How does an antibody grip a surface where greasy and charged groups sit side by side? This site on an anti-sigma factor antagonist from Micromonosporaceae mixes valines and aromatic rings with arginines, aspartates and exposed backbone, and covering the first kind risks stranding the second without partners.

Target: MTSINGRWSHRICRDGATATVALSGELDMTADPALTALLTAELDHPGTEEVRADLHAVTFIDSWTISTLVRTYRAAHAGGRRFVVTQPHGHVRRVLDVAGVLATLTAPPA

Starting antibody Fv: VH: EVQLVQSGAEVKKPGASVKVSCKASGYTFLDYAIHWVRQAPGQGLEWMGRIMIFLAFTNYAQKFQGRVTMTRDTSISTAYMELSRLRSDDTAVYYCARDPANYWGQGTLVTVSS VL: QSVLTQPPSVSEAPRQRVTISCSGSSSNIGDLLFHWYQQLPGKAPKLLIYYNNRRPAGVSDRFSGSKSGTSASLAISGLQSEDEADYYCAASHYSGIPLVFGGGTKLTVL

Folding the sequences together gives this model.
Amino acid sequence: MTSINGRWSHRICRDGATATVALSGELDMTADPALTALLTAELDHPGTEEVRADLHAVTFIDSWTISTLVRTYRAAHAGGRRFVVTQPHGHVRRVLDVAGVLATLTAPPA
Amino acid sequence: EVQLVQSGAEVKKPGASVKVSCKASGYTFLDYAIHWVRQAPGQGLEWMGRIMIFLAFTNYAQKFQGRVTMTRDTSISTAYMELSRLRSDDTAVYYCARDPANYWGQGTLVTVSS
Amino acid sequence: QSVLTQPPSVSEAPRQRVTISCSGSSSNIGDLLFHWYQQLPGKAPKLLIYYNNRRPAGVSDRFSGSKSGTSASLAISGLQSEDEADYYCAASHYSGIPLVFGGGTKLTVL
């Protein structure tokens, strides 16, 4: 689904207890509240134990979107579920690393 | 409503340290980073660094590396900035601001004089 | 070391339009995001424009921003006496850090 301003879109793929939210395009503060609602809905989906936010097609991320990912991570783990970011690359990976969240958000399951 | 309330003005001698507090309310403290920015009298704004509250991860401006420490106490929703080895050109108003710098504290004047 | 250069002062008559410039030096990274802050006497800065040309909720549409290459511009239309303030441009990378400020511009409404 493409956002109202056309800057980003998403696709959901479910496999067992894992929901993967494949995000595409440019993620900035205008992605909220839609991005928060999307990720929260997948965490709350019955039978879901893990939500993956896949960033392989994301070309831009900012500090406001980083805050959204951190909030989602905290909410998931407080509720006994996992939230993980997968496939950040290039500049997006560097932005997450500079912000100090890369290791935490991409940590593999135990 | 989002509020950042800072500690009161301080007078320090050269060589001392100062620790300014910034108490947050009206939002979930762990969800956001805090920036520290200072402004010397009659001068512009100068970024000092940022702390990502959840992980206590810090990024400091090169000018302050080695003299500044940014911490927080999550039990009282309070961020701290400590600047050591003070000198007279550290006299400034020190601000905290919630990332992405759209809510600011009221500022704390720190005066360094002999 | 990044430097953002602003004129020290600008002035204009009530109800007119003024533009404040902000120029990056060759030491600036070219793909920066520009922001603008208003600082009233004795007050903390207030965000007027972020990401080059966007306004936060509650900021009048009399304020507009633009970017061209490594330079940015703030325009204020319909000048009011309440607009007398210092105006700072700022630049950041996508992560929101570092945050670099210009020297500030004092606006006088004659």

Numbering runs sequentially along each chain. Antibody residues are marked VH or VL; the rest are the target's. All structures and outcomes here are model predictions, and real binding may differ.

## Step 1: VH 99 and VL 50

We begin with D to T at VH position 99 and Y to I at VL position 50. The aspartate hydrogen-bonds to S63, and the tyrosine rests on M29. The pair scores far below the starting design, with no reliable binding pose. Either loss could be responsible.

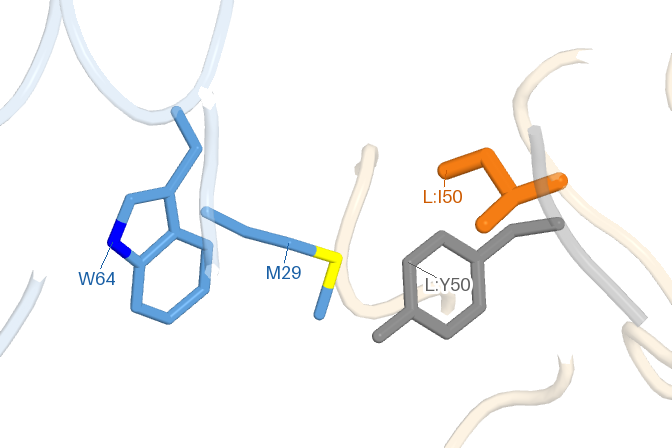
Y to I at VL position 50 near M29 and W64, with the old side chain gray, the new one orange and target residues blue. Dashes in these pictures mark polar contacts in a single prediction; some don't hold up in repeat predictions, and the text doesn't count them.

## Step 2: VH 59 and VL 94

N to G at VH position 59 accompanies Y to F at VL position 94. The asparagine hydrogen-bonds to the V98 backbone; the tyrosine touches F60 and H91 and bonds backbone to backbone with S63. This scores far below the start and cannot be placed confidently. Both substitutions remove polar groups, which may matter.

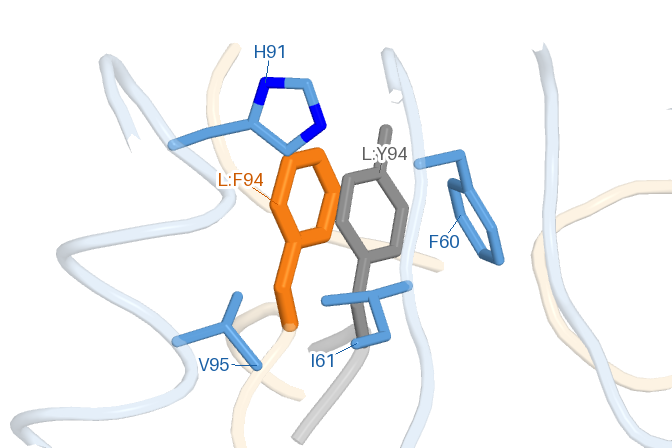
Y to F at VL position 94, with F60, I61, H91 and V95.

## Step 3: VH 57

F to V at VH position 57 replaces a ring lying against A99 and G100. It scores below the start, and its pose is uncertain. Valine probably cannot cover this stretch of backbone as a flat ring does.

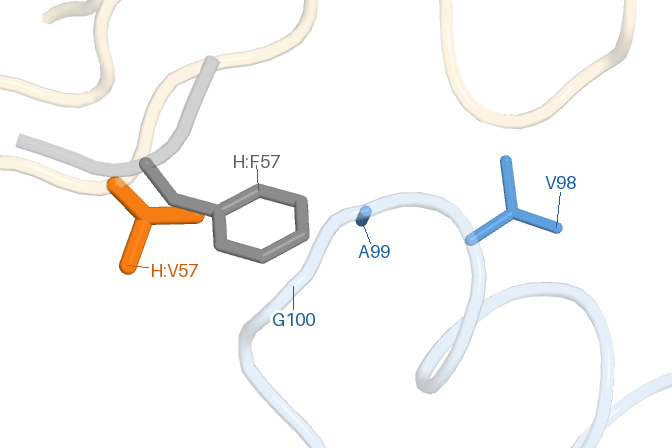
F to V at VH position 57, beside V98, A99 and G100.

## Step 4: VH 31

D to Q at VH position 31 changes a residue that touches R71 and forms a salt bridge with R74. The variant scores about level with the start. Glutamine keeps R71, loses the bridge and adds packing and a backbone hydrogen bond at S67, perhaps an even trade. The start remains the current lead.

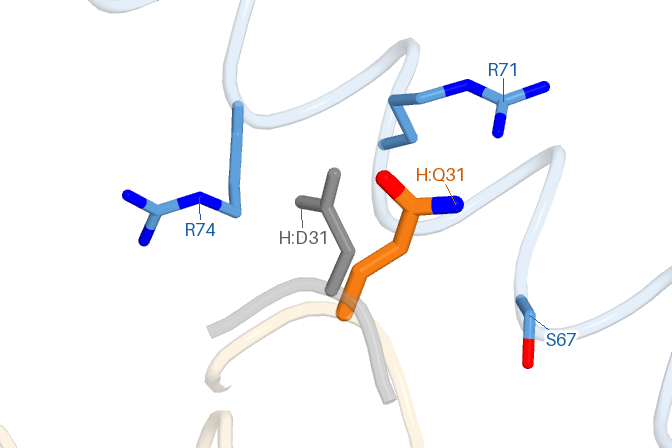
D to Q at VH position 31, with S67, R71 and R74.

## Step 5: VH 55 and VL CDR3

L to I at VH position 55, which contacts V101, comes with three VL substitutions: Y to W at 94, S to T at 95 and I to G at 97. VL Y94 meets F60, S63 and H91, VL S95 grazes S63, V95 and V98, and VL I97 leans on V98. The set scores below the current lead. No dependable pose emerges, and the cause cannot be isolated.

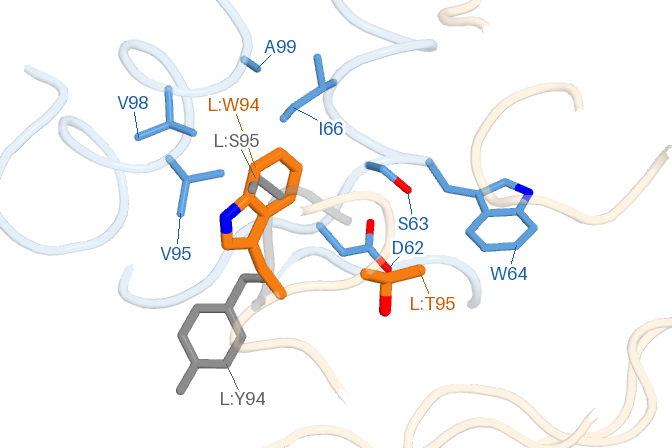
Y to W at VL position 94 and S to T at 95, near S63, W64, V95 and V98.

## Step 6: VH 52

M to V at VH position 52 alters a side chain that only brushes A99 and V101. It scores far below the current lead, without a trustworthy pose. Such light contact does not explain the drop; branching near the backbone may disturb the loop.

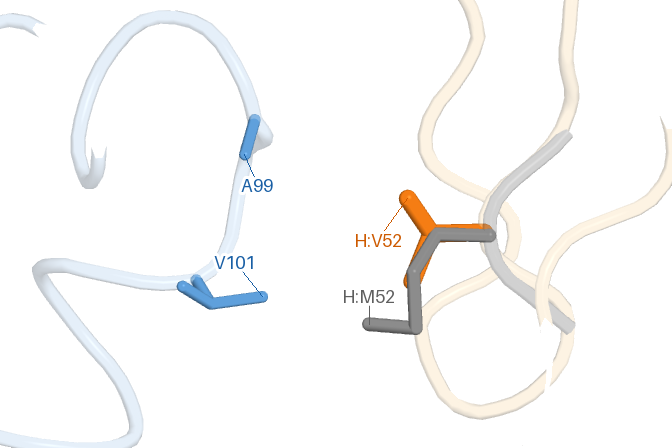
M to V at VH position 52, near A99 and V101.

## Step 7: VH 57 and 99

F to S at VH position 57 changes the ring on A99 and G100, while D to A at VH position 99 changes the partner of S63. Together they score far below the current lead, with no clear placement. Shrinking both side chains plausibly removes two footholds.

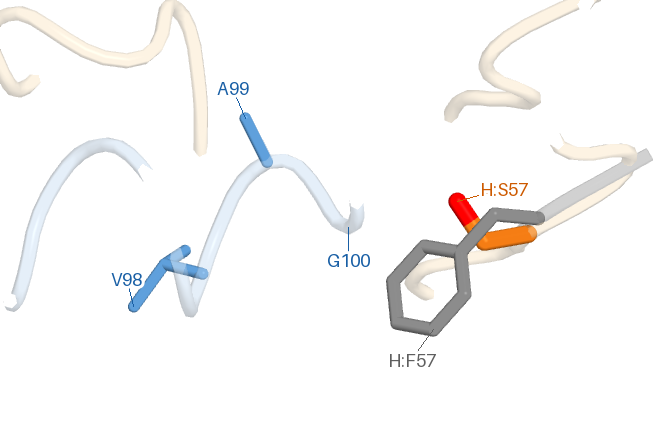
F to S at VH position 57, laid onto the earlier pose beside V98, A99 and G100.

## Step 8: VL 98

P to I at VL position 98 replaces a residue with no consistent target contact. It scores far above the start and becomes the current lead. Isoleucine only skims V98, but its neighbors rearrange. VL Y94 leaves F60, S63 and H91 for R94 and V98, and VL S95 settles against F60. Removing proline's backbone constraint likely lets the loop seat differently.

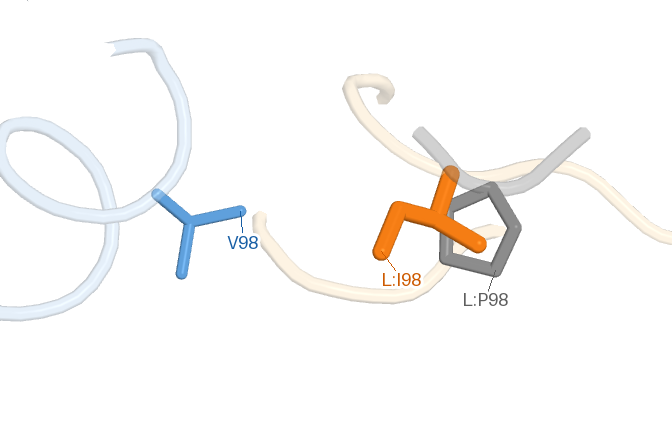
P to I at VL position 98, with target V98.

## Step 9: VL 95

Next is S to I at VL position 95. Serine now touches F60, D62 and V95 and hydrogen-bonds to H91 and the backbones of I61 and S63. The substitution scores below the current lead. Isoleucine packs along F60 to D62 but keeps only the S63 bond, suggesting that a branched hydrocarbon suits this partly polar niche poorly.

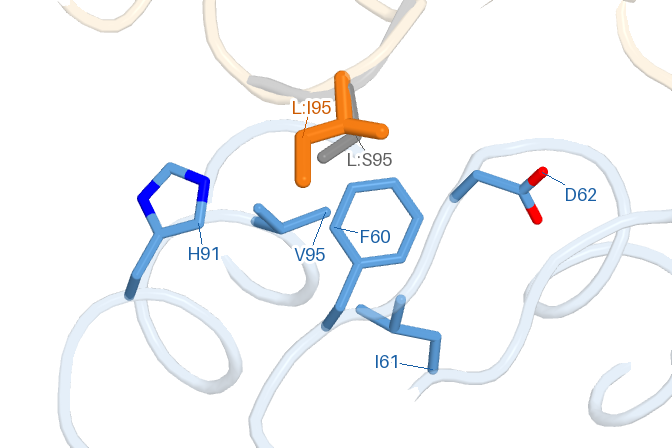
S to I at VL position 95, among F60, I61, D62, H91 and V95.

## Step 10: VH 54 and 57

F to L at VH position 54 joins F to W at VH position 57. The first ring spans V70, Y73 and R74; the second covers A99 and G100. The result scores far below the current lead. Tryptophan keeps its contacts and hydrogen-bonds to the V98 backbone, but leucine misses Y73, and VH L55 loses V101. Lost packing may outweigh the new bond.

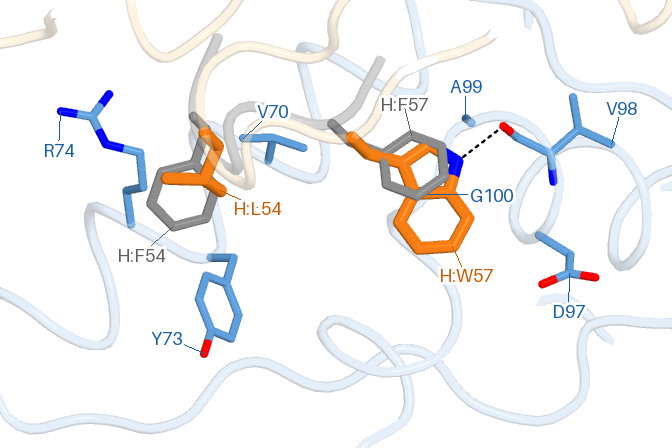
F to L at VH position 54 and F to W at 57, with V70, Y73, R74 and V98 to G100.

## Step 11: VH 32 and 52

Y to F at VH position 32 is paired with M to E at VH position 52. The tyrosine contacts W64 and S67, and the methionine now meets V70 and V101. This scores above the current lead and replaces it. Phenylalanine keeps both contacts, glutamate retains V101, and VH L55 gains T104. Glutamate, unlike valine, may preserve methionine's reach, though the contacts do not clearly explain the gain.

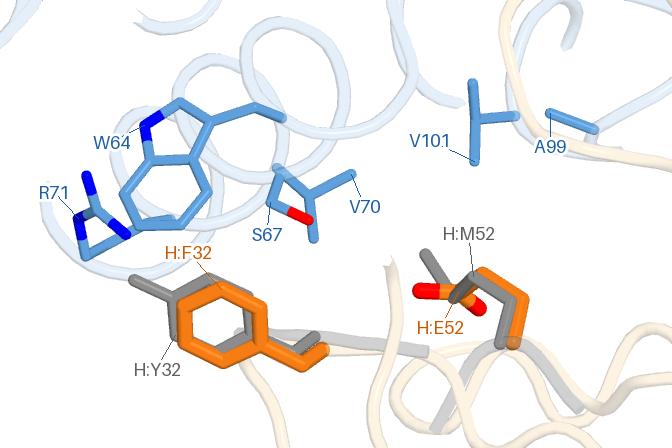
Y to F at VH position 32 and M to E at 52, with W64, S67, V70 and V101.

## Step 12: VL 51 and 95

Y to Q at VL position 51 is combined with S to I at VL position 95. The tyrosine packs against M29 and D62 and hydrogen-bonds to D62; the serine has its network around F60 to S63, H91 and V95. The pair scores below the current lead. Glutamine keeps only the hydrogen bond, and isoleucine just grazes H91 and V95, so both probably fit less well.

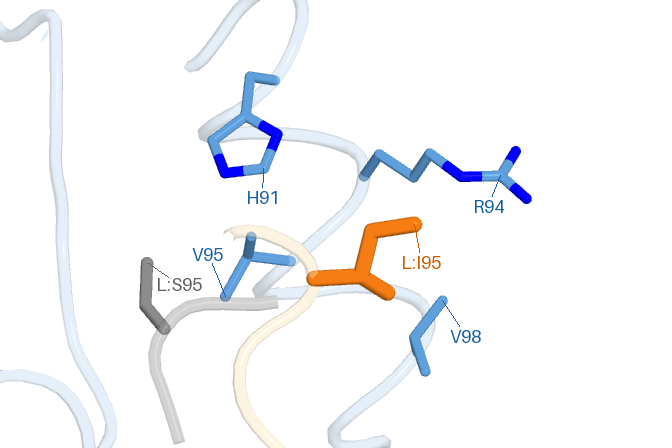
S to I at VL position 95, with the old binder laid onto the new pose near H91, R94, V95 and V98.

## Step 13: VH 32, 50 and 55, and VL 95

VH takes F to G at position 32, R to T at 50 and L to Y at 55. Those residues respectively touch W64 and S67, skim V98 and A99, and contact V101 and T104. S to I at VL position 95 again replaces the serine beside F60 to S63. This scores far below the current lead, with an unresolved pose. Isoleucine has already cost ground alone, and losing the ring on W64 may add to that.

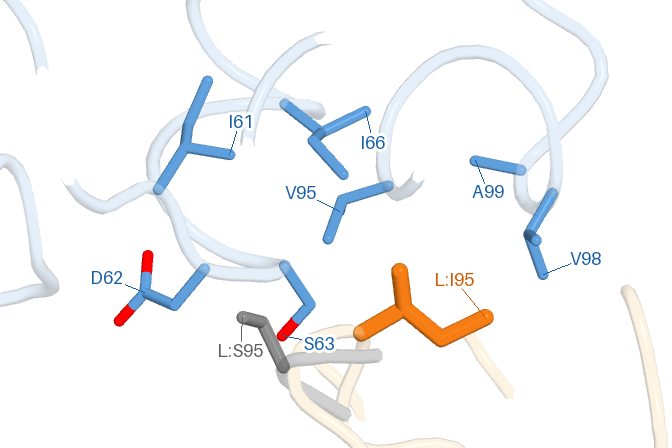
S to I at VL position 95, near I61, D62, S63 and V95.

## Step 14: VH 57 and 100, VL 95 and 96

In VH, F to H at position 57 and P to M at 100 change the residues on A99 and G100 and on W64, respectively. In VL, S to G at 95 replaces the hydrogen-bonding serine, and G to F at 96 a residue grazing S63. The combination scores above the current lead and is carried forward.

Histidine preserves the ring contacts and hydrogen-bonds to the V98 backbone. Glycine keeps the S63 backbone bond, while methionine and phenylalanine touch only lightly. Credit cannot be divided, but small size may matter more at VL 95 than a hydroxyl.

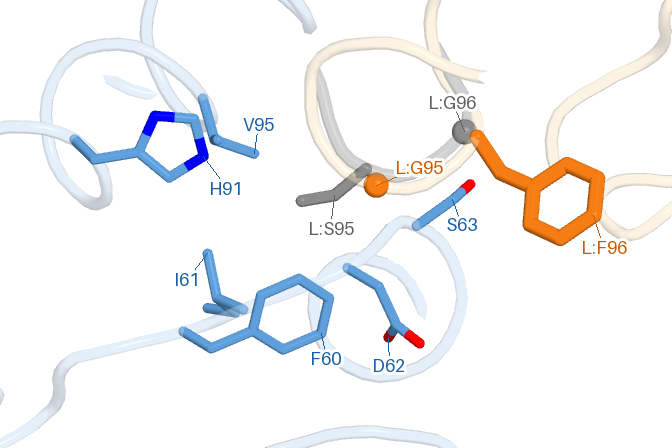
S to G at VL position 95 and G to F at 96, with F60 to S63, H91 and V95.

## Step 15: VL 54

R to W at VL position 54 replaces a salt bridge to D28 and hydrogen bonds to the I4 and N5 backbones. It scores roughly even with the current lead, which stays. Tryptophan rests on T30 instead, so packing may offset the lost polar contacts.

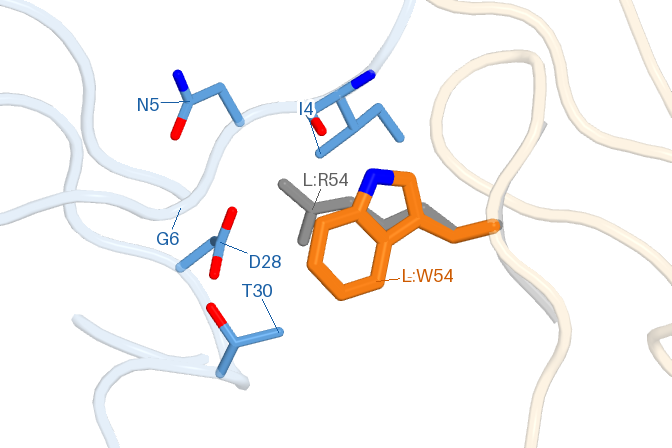
R to W at VL position 54, with I4, N5, D28 and T30.

## Step 16: VH 31 and 55, VL 51 and 54

VH receives D to N at position 31, which bridges to R71 and R74, and L to Y at 55, which meets V101 and T104. VL receives Y to L at 51, which contacts F60 and D62, and R to F at 54, which holds I4, N5 and D28. The design scores far below the current lead and lacks a convincing pose. Both charges were individually replaceable, so their combined loss or the other substitutions may be responsible.

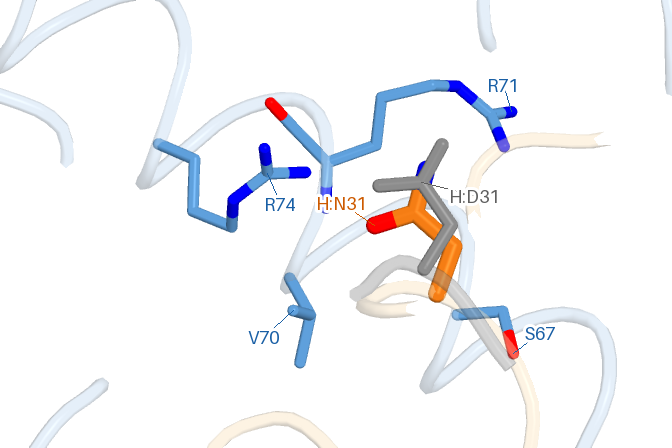
D to N at VH position 31, laid onto the earlier pose near S67, R71 and R74.

## Step 17: VH 100 and VL 31, 33 and 96

M to P at VH position 100 replaces light contact with M29, D62 and W64. VL takes D to G at 31, which has no stable contact, L to I at 33, which touches I4 and F60, and F to L at 96, which brushes S63. This scores below the current lead. Proline packs against M29 and W64, but isoleucine loses I4, and VL R54 gives up its backbone bonds and approaches R7. That like-charge encounter may contribute.

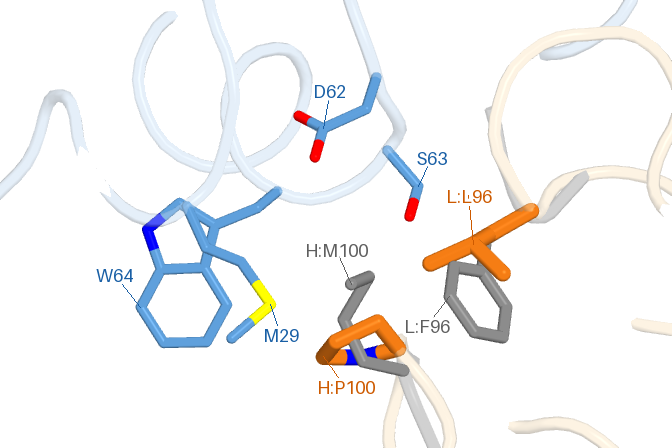
M to P at VH position 100 and F to L at VL position 96, with M29, D62, S63 and W64.

## Step 18: VL 96

F to Y at VL position 96 adds a hydroxyl to the ring grazing S63. It scores about the same as the current lead and is not kept. Tyrosine makes equally faint contact, so the hydroxyl apparently adds little.

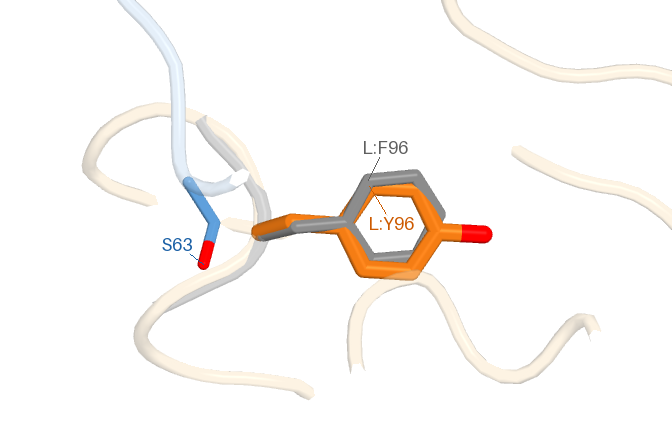
F to Y at VL position 96, beside S63.

## What the target wants

The best design comes from step 14 and carries the substitutions of steps 8 and 11. It scores far above the start, with a confidently predicted interface.

Final design: VH: EVQLVQSGAEVKKPGASVKVSCKASGYTFLDFAIHWVRQAPGQGLEWMGRIEIFLAHTNYAQKFQGRVTMTRDTSISTAYMELSRLRSDDTAVYYCARDMANYWGQGTLVTVSS VL: QSVLTQPPSVSEAPRQRVTISCSGSSSNIGDLLFHWYQQLPGKAPKLLIYYNNRRPAGVSDRFSGSKSGTSASLAISGLQSEDEADYYCAASHYGFIILVFGGGTKLTVL

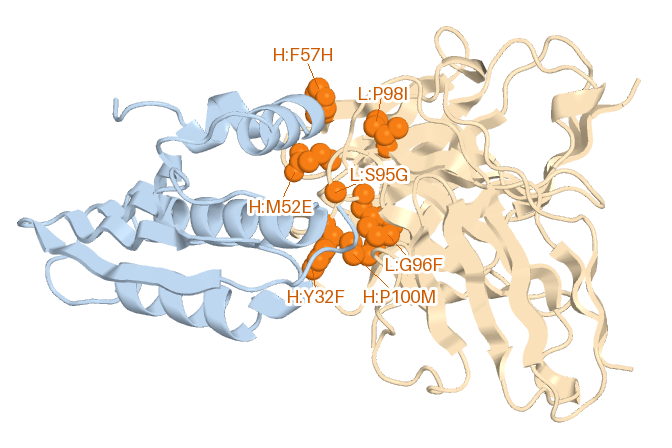
The final complex, with the target pale blue, the binder pale orange and side chains that differ from the start as orange spheres.

The predictions favor rings and hydrocarbon across the helices: VH F32 on W64, VH F54 across V70, Y73 and R74, VH L55 on V101, and VL Y94 and VL I97 around V98. VH 57 appears to want a modest ring over A99 and G100, and VH 52 a long, unbranched side chain.

Polar partners complete the modelled interface. VH H57 and VH N59 bond to the V98 backbone; VH R50, VH D99 and the VL G95 backbone to S63; and VL Y51 to D62. The salt bridges from VH D31 and VL R54 look individually negotiable.

The clearest preferences come from single substitutions: isoleucine over proline at VL 98, probably for loop shape, a small residue over isoleucine at VL 95, and no valine at VH 52 or 57.